# Mutating a nanobody against a Bacillota DNA-packaging protein

The target was a DNA-packaging protein from Bacillota, possibly a single domain of it.

Target sequence: MGELITLEDAKSYLRDTPPEDDKFIKDLLIKAARSFCETKLKRPLLAEKMTDETRWDIPEEVIVAMYMLIAHWYENRGVLGRVEGEIAFSVNALIGPYKFHSFGGS

Starting nanobody: QVQLVETGGGLVQPGGSLRLSCTASGFTSDDALLTWYRQAPGKQRELVAVILFLNGFQNYTDSVRGRFTISRDNTKNMVYLQMNSLKPEDTAVYYCNVWGSGSWGQGTQVTVSS

Computed backbone of the complex, before any changes:
Amino acid sequence: MGELITLEDAKSYLRDTPPEDDKFIKDLLIKAARSFCETKLKRPLLAEKMTDETRWDIPEEVIVAMYMLIAHWYENRGVLGRVEGEIAFSVNALIGPYKFHSFGGS
Amino acid sequence: QVQLVETGGGLVQPGGSLRLSCTASGFTSDDALLTWYRQAPGKQRELVAVILFLNGFQNYTDSVRGRFTISRDNTKNMVYLQMNSLKPEDTAVYYCNVWGSGSWGQGTQVTVSS
Repeated sequence: MGELITLEDAKSYLRDTPPEDDKFIKDLLIKAARSFCETKLKRPLLAEKMTDETRWDIPEEVIVAMYMLIAHWYENRGVLGRVEGEIAFSVNALIGPYKFHSFGGS
Repeated sequence: QVQLVETGGGLVQPGGSLRLSCTASGFTSDDALLTWYRQAPGKQRELVAVILFLNGFQNYTDSVRGRFTISRDNTKNMVYLQMNSLKPEDTAVYYCNVWGSGSWGQGTQVTVSS
């Protein structure tokens, strides 16, 4: 599977992550961030899942949003949380202009 | 504020099954990760399973993959953990949690013994 953010990319962004967190970052956080953004965008973020009808050039803002989600969840994995709604609002504001719009909506 | 109530624990023989339930309310964000953790005596609390509130994306720690299934019912504010093929090493207090909330319930004891 061709993730937009590799484990190495995520570890570089998060800084000072111990090796025992590698599987957690790779198997959970990266995939959850992609899944979240795919749902919000209504567009595929894995090239192998794109068809001729759904192919698109993924904007940098989407990659930034995925990093924001990964960092948010990593920093809150076992500690008191921050205001939970703020990260989703910030992510939606960042990627909202690229959302696929269906019939019946403006 | 997040409120969490775990139920469904009990004593079971190896190979048996249990279904844990959690009422999880008071969160407002669709980036929420709903989770099950467990804590065995003398050990740190460990993540068991997670489900993304927004769309049901789920994942598991390796020791339970294929045996446990997390699920949610957003209309009832419920999170479930179906535990099959239980082993003595699954013995622990199980907690549900909304990731980052800082709130914990009392947990529910699961004991797997011969």

The target site was mostly helical, spanning K23 to K40 and L69 to R77, along with A88, N92 and loop residues from L80 to I87. Both chains are numbered sequentially, without an antibody scheme, and every mutation was made in the nanobody. All structures and binding effects here were predicted by computation rather than measured.

## Trial 1

F to W at position 57, W to F at position 99 and G to D at position 102 together gave a poorer predicted binder, so the starting nanobody remained the working design. In CDR2, W57 added target L28 to its contacts with K31, A32 and S35. In CDR3, F99 lost tryptophan's hydrogen bonds to the target backbone at W73 and N76, while D102, like glycine, only grazed the target loop. The individual effects could not be separated.

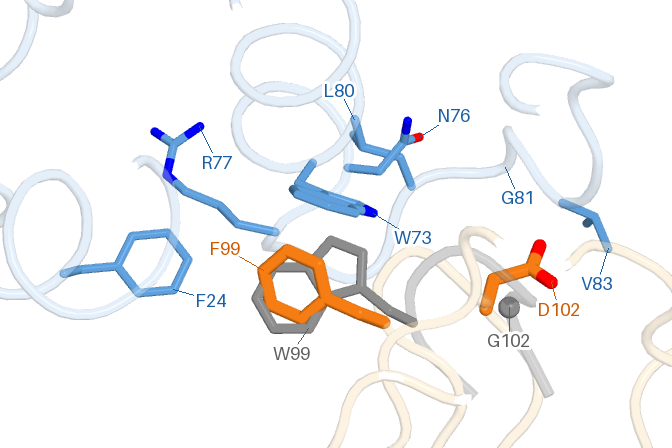
W to F at position 99 and G to D at position 102 (old side chains gray, new orange), with target F24, W73, N76, R77 and L80 in blue. Only one of the repeated predictions is pictured each time, with dashes for its possible hydrogen bonds; the text counts only contacts that most of the models share.

## Trial 2

Predicted affinity fell with G to R at position 100, and the mutation was dropped. This CDR3 glycine had lightly brushed target N76 and the loop. Arginine rested against N76, but binder W99 lost its hydrogen bond to that residue's backbone, suggesting that the added bulk disturbed its neighbor.

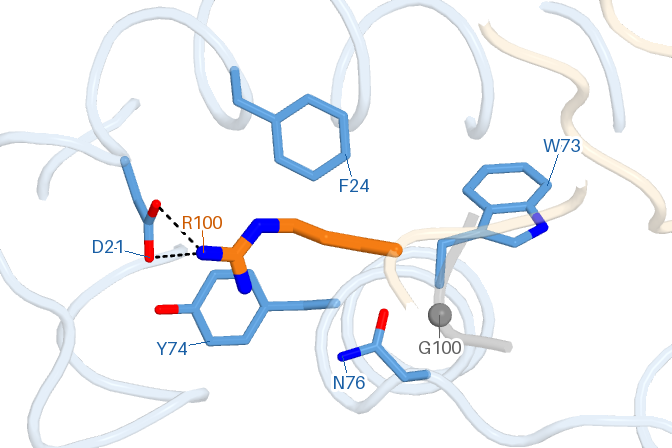
G to R at position 100, with the old binder overlaid on the new pose, near target D21, F24, Y74 and N76.

## Trial 3

L to F at position 33, F to L at position 57 and S to N at position 101 were jointly predicted to be neutral and were not kept. In CDR1, F33 reached target L28 and A32 as well as W73. Binder L57 retained only target A32, and N101 had no persistent contact. Packing gains and losses may have cancelled.

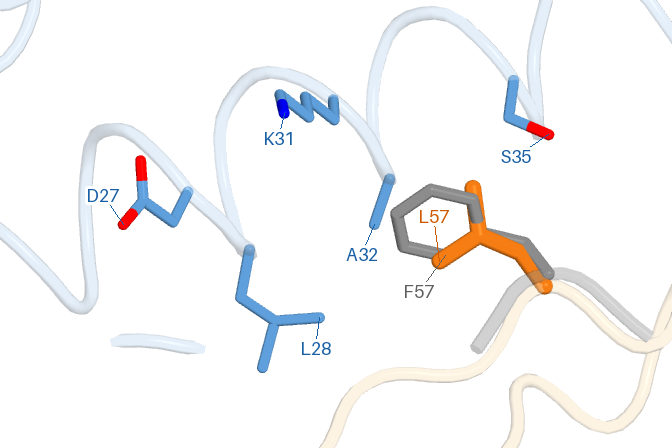
F to L at position 57, with target L28, K31, A32 and S35.

## Trial 4

D to E at position 30, F to W at position 57 and W to F at position 99 were predicted to be beneficial as a set and entered the working design. In CDR1, E30 kept aspartate's contact with target F36 and salt bridge to K40, adding packing against K40 and A88 and a hydrogen bond to N92. Binder W57 again reached target L28, and F99 again gave up hydrogen bonds. Glutamate's longer reach may explain the contrast with trial 1, though the mutation at position 102 was also absent.

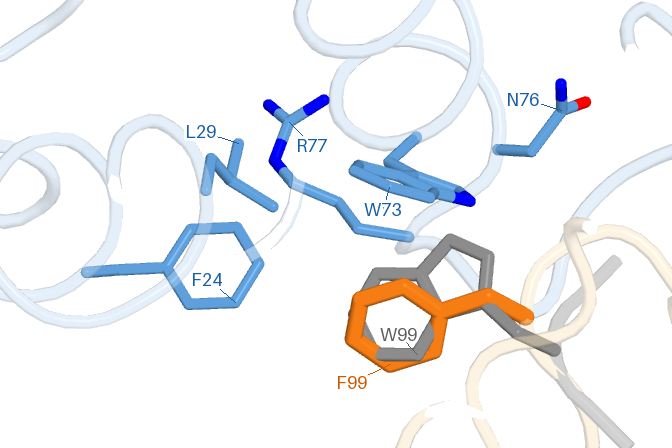
W to F at position 99, with target F24, W73, N76 and R77.

## Trial 5

With S to N at position 101, predicted affinity rose, and the mutation was kept. This CDR3 residue exchanged a glancing contact with target R82 for one with V79, while binder E30 lost its packing against target A88. These contacts did not explain the gain.

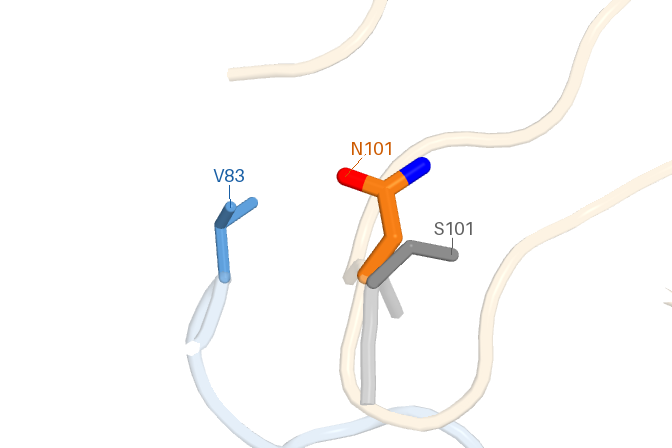
S to N at position 101, with target V83.

## Trial 6

D to E at position 31, F to Y at position 99 and N to Y at position 101 were together predicted to be deleterious and were discarded. In CDR1, E31 kept target F36 and I87 but lost A88. Binder Y99 gained a hydrogen bond to the target R77 backbone, and Y101 skimmed the loop. Amid some packing gains elsewhere, binder L52 lost target W73. The losses may have mattered more, but no mutation was isolated.

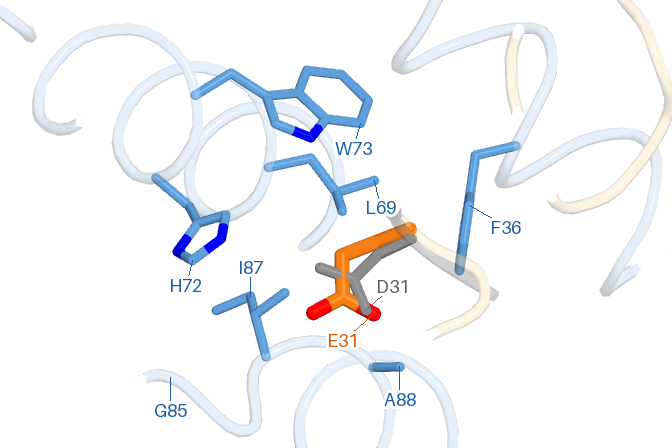
D to E at position 31, with target F36, W73, I87 and A88.

## Trial 7

N to Y at position 55 was predicted to be severely damaging and was rejected. The CDR2 asparagine had hydrogen-bonded to target S35, including its backbone, and to T39, against which it also packed. The variant could not be placed reliably on the target. An aromatic ring probably could not reproduce that compact polar fit.

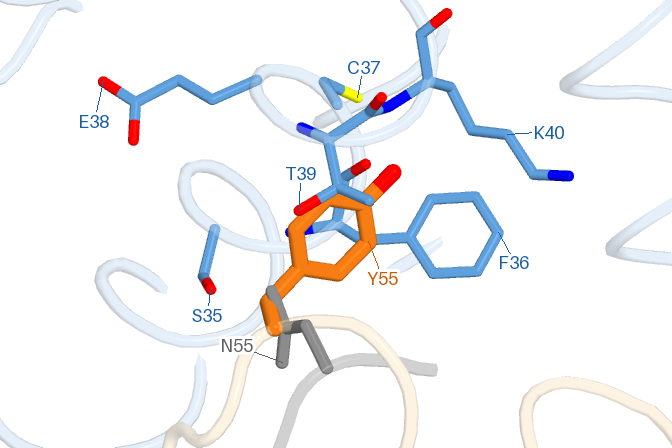
N to Y at position 55, overlaid on the earlier design's pose, with target S35, F36 and T39.

## Trial 8

L to A at position 54 made a much poorer predicted binder, so leucine stayed. It had lain against target F36, T39 and K40, whereas alanine reached only F36. The shorter CDR2 side chain likely uncovered the nonpolar parts of the target's threonine and lysine.

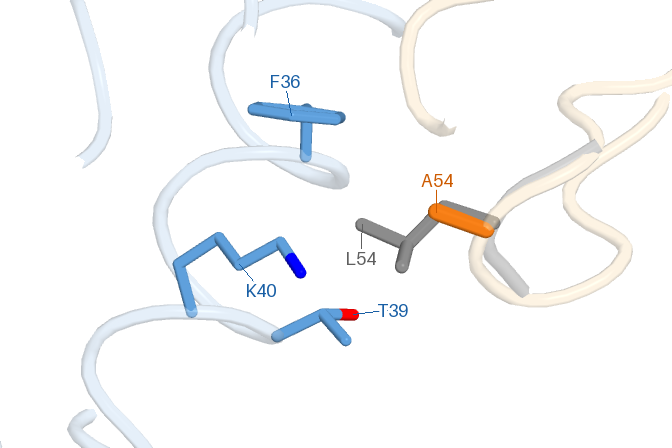
L to A at position 54, with target F36, T39 and K40.

## Trial 9

V to E at position 50 was predicted to destabilize the complex greatly and was not kept. The CDR2 valine had sat against target L28, and no dependable binding geometry emerged for the variant. Burying a carboxylate beside leucine would plausibly cost hydration without supplying a polar partner.

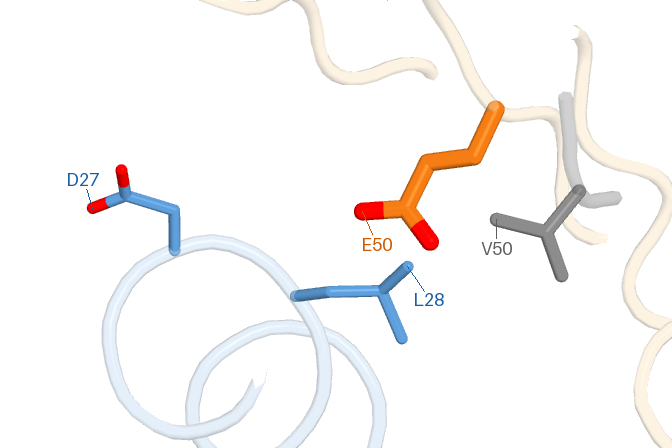
V to E at position 50, with target D27 and L28.

## Trial 10

After N to R at position 55, predicted affinity fell sharply, and asparagine was retained. The variant's placement was too uncertain to assign contacts. Arginine can donate hydrogen bonds, but like tyrosine it may have been too large to replace asparagine against target S35 and T39.

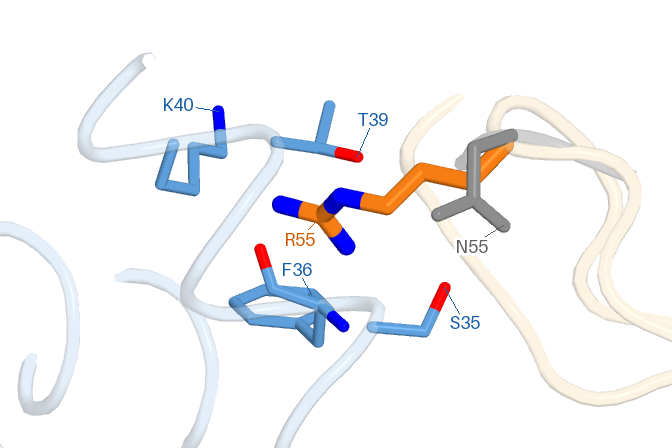
N to R at position 55, overlaid on the earlier design's pose, with target S35, T39 and K40.

## Trial 11

Combining F to G at position 27, L to F at position 54 and G to A at position 100 was predicted to be damaging, leaving the working design unchanged. Binder F54 kept leucine's partners, and A100 kept glycine's backbone hydrogen bond to target N76 while adding V83. Position 27 had no lasting target contact either way. The contacts gave no clear cause, though glycine there might have loosened CDR1.

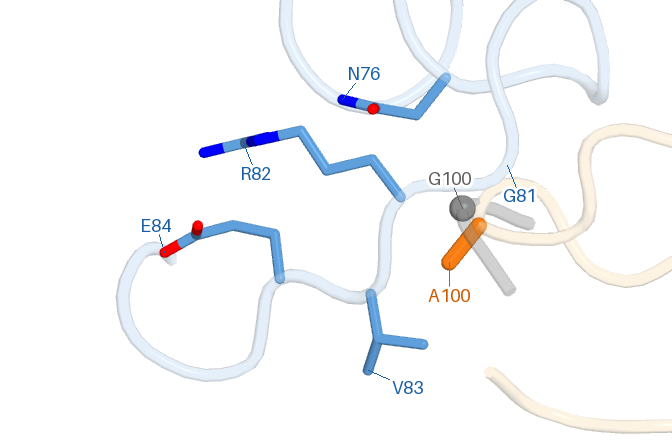
G to A at position 100, with target N76, G81, R82 and V83.

## Trial 12

T to I at position 28 was predicted to be advantageous and joined the working design. Neither residue at this CDR1 position touched the target consistently. Nearby, binder E30 regained its packing against target A88, so the effect may have come indirectly through loop shape.

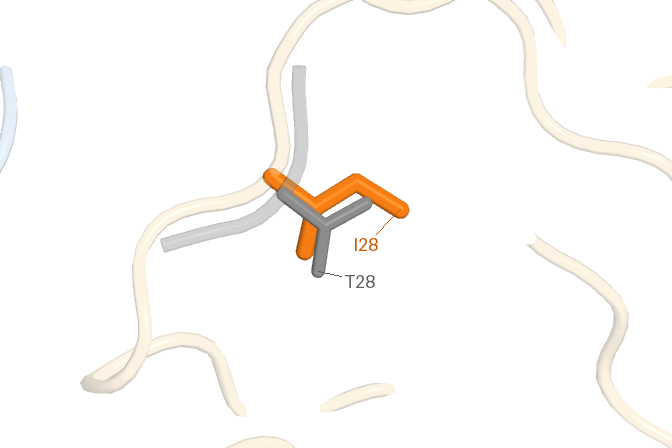
T to I at position 28, with no target residue close enough to draw.

## Trial 13

V to A at position 98, G to R at position 100 and G to D at position 102 were predicted to be tolerated together, without a gain, and were not adopted. Binder A98, V2 and L4 newly met target L80, while D102 only grazed target R77. Binder R100 traded the backbone bond with target N76 for a salt bridge to D21, packing against F24 and Y74, and a hydrogen bond to the Y74 backbone. Losses may have offset this, including binder E30's bond to target N92 and binder D62's salt bridge to target K23.

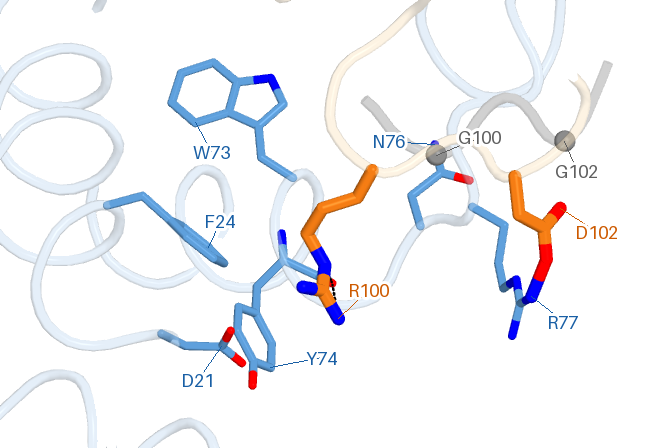
G to R at position 100 and G to D at position 102, with the old binder overlaid on the new pose, near target D21, F24, Y74 and R77.

## Trial 14

V to L at position 50 lowered predicted affinity and was dropped. Both side chains contacted target L28, and binder N59 now did too. The contacts left the decline unexplained, though valine's compact shape may have fitted better.

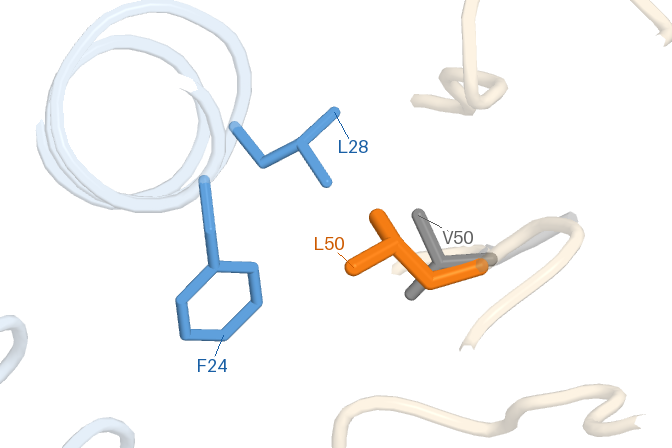
V to L at position 50, with target F24 and L28.

## Trial 15

G to D at position 102 was predicted to be deleterious, so glycine stayed. Its faint contacts with target L80 and G81 disappeared, and aspartate found no stable partner. Added charge or reduced flexibility may have been unfavorable, a cost that could have contributed in trial 1 and been masked in trial 13.

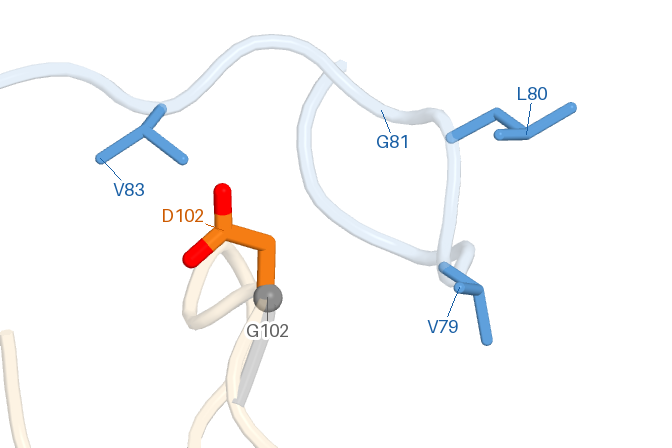
G to D at position 102, with target V79, L80, G81 and V83.

## Trial 16

D to W at position 31, V to F at position 50 and N to R at position 59 produced a far poorer predicted binder, which was discarded. Binder W31 newly reached target L69, V91 and N92, but binder E30 lost F36, A88 and N92, suggesting crowding. Binder F50 still met target L28. Binder R59 also met L28, but lost asparagine's hydrogen bond to the target D27 backbone and brought positive charge near K31. Any of the mutations could have contributed.

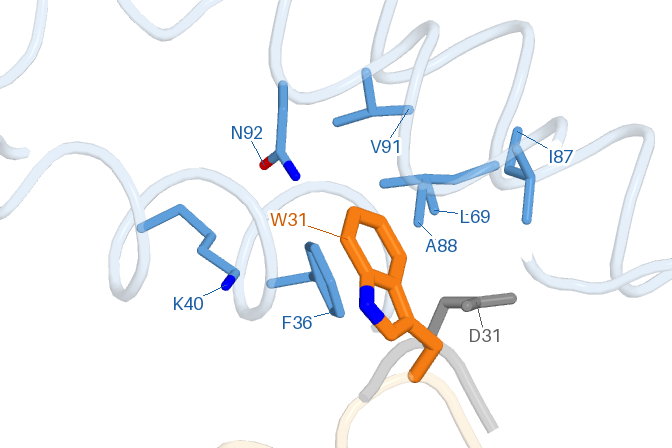
D to W at position 31, with target F36, L69, A88, V91 and N92.

## Trial 17

F to W at position 99 was predicted to destabilize the complex, and phenylalanine was kept. Both rings lay against target F24, W73, N76 and R77, and tryptophan added a hydrogen bond to the W73 backbone. This reversion isolated a preference for phenylalanine in the working design, which the contacts alone did not explain.

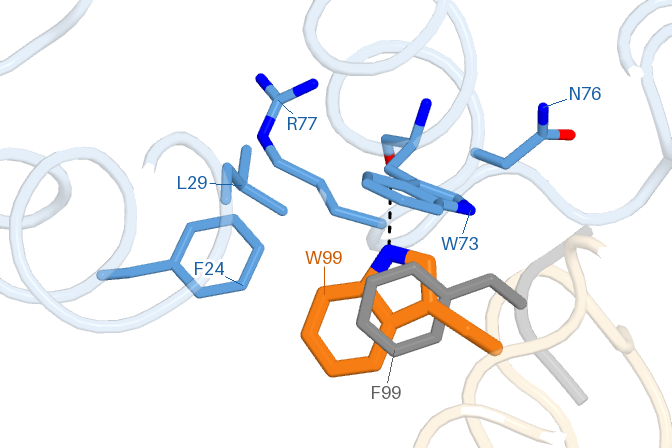
F to W at position 99, with target F24, W73, N76 and R77.

## The final design and what the predictions favored

The best design came from trial 12 and was a far better predicted binder than the start, with a confidently modelled interface. It carried T to I at position 28, D to E at position 30, F to W at position 57, W to F at position 99 and S to N at position 101.

Final nanobody: QVQLVETGGGLVQPGGSLRLSCTASGFISEDALLTWYRQAPGKQRELVAVILFLNGWQNYTDSVRGRFTISRDNTKNMVYLQMNSLKPEDTAVYYCNVFGNGSWGQGTQVTVSS

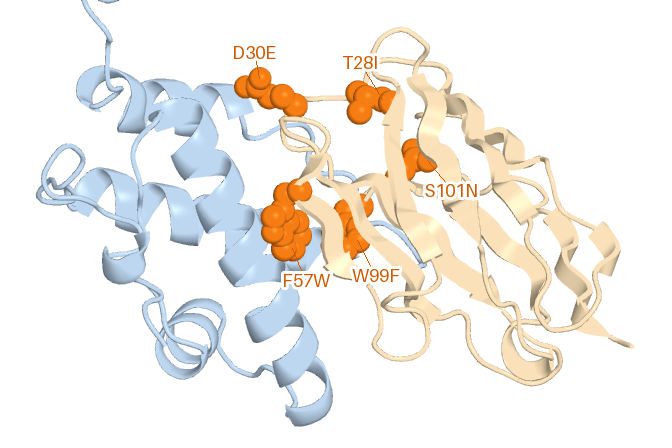
The whole final complex, with the target pale blue, the binder pale orange and side chains that differ from the start as orange spheres.

The predictions favored a closely fitted CDR2: compact, nonpolar V50 against target L28, a side chain with the reach of L54 across target F36, T39 and K40, and small, polar N55 bonding to target S35 and T39. In CDR1, binder E30 paired with target K40 and N92, and binder D31 lay against target F36, I87 and A88. Binder E30 and W57 both broadened the interface, although neither was tested alone. In CDR3, phenylalanine was preferred at position 99 against target F24 and W73, as was glycine at positions 100 and 102. Binder I28 and N101 helped with little or no direct contact.

The predictions argued most strongly against negative charge at position 50, truncation at position 54 and bulky side chains at position 55. They also disfavored leucine at position 50 and the joint enlargement of positions 31, 50 and 59. Extra contacts did not reliably raise predicted affinity, particularly when established ones were lost in exchange.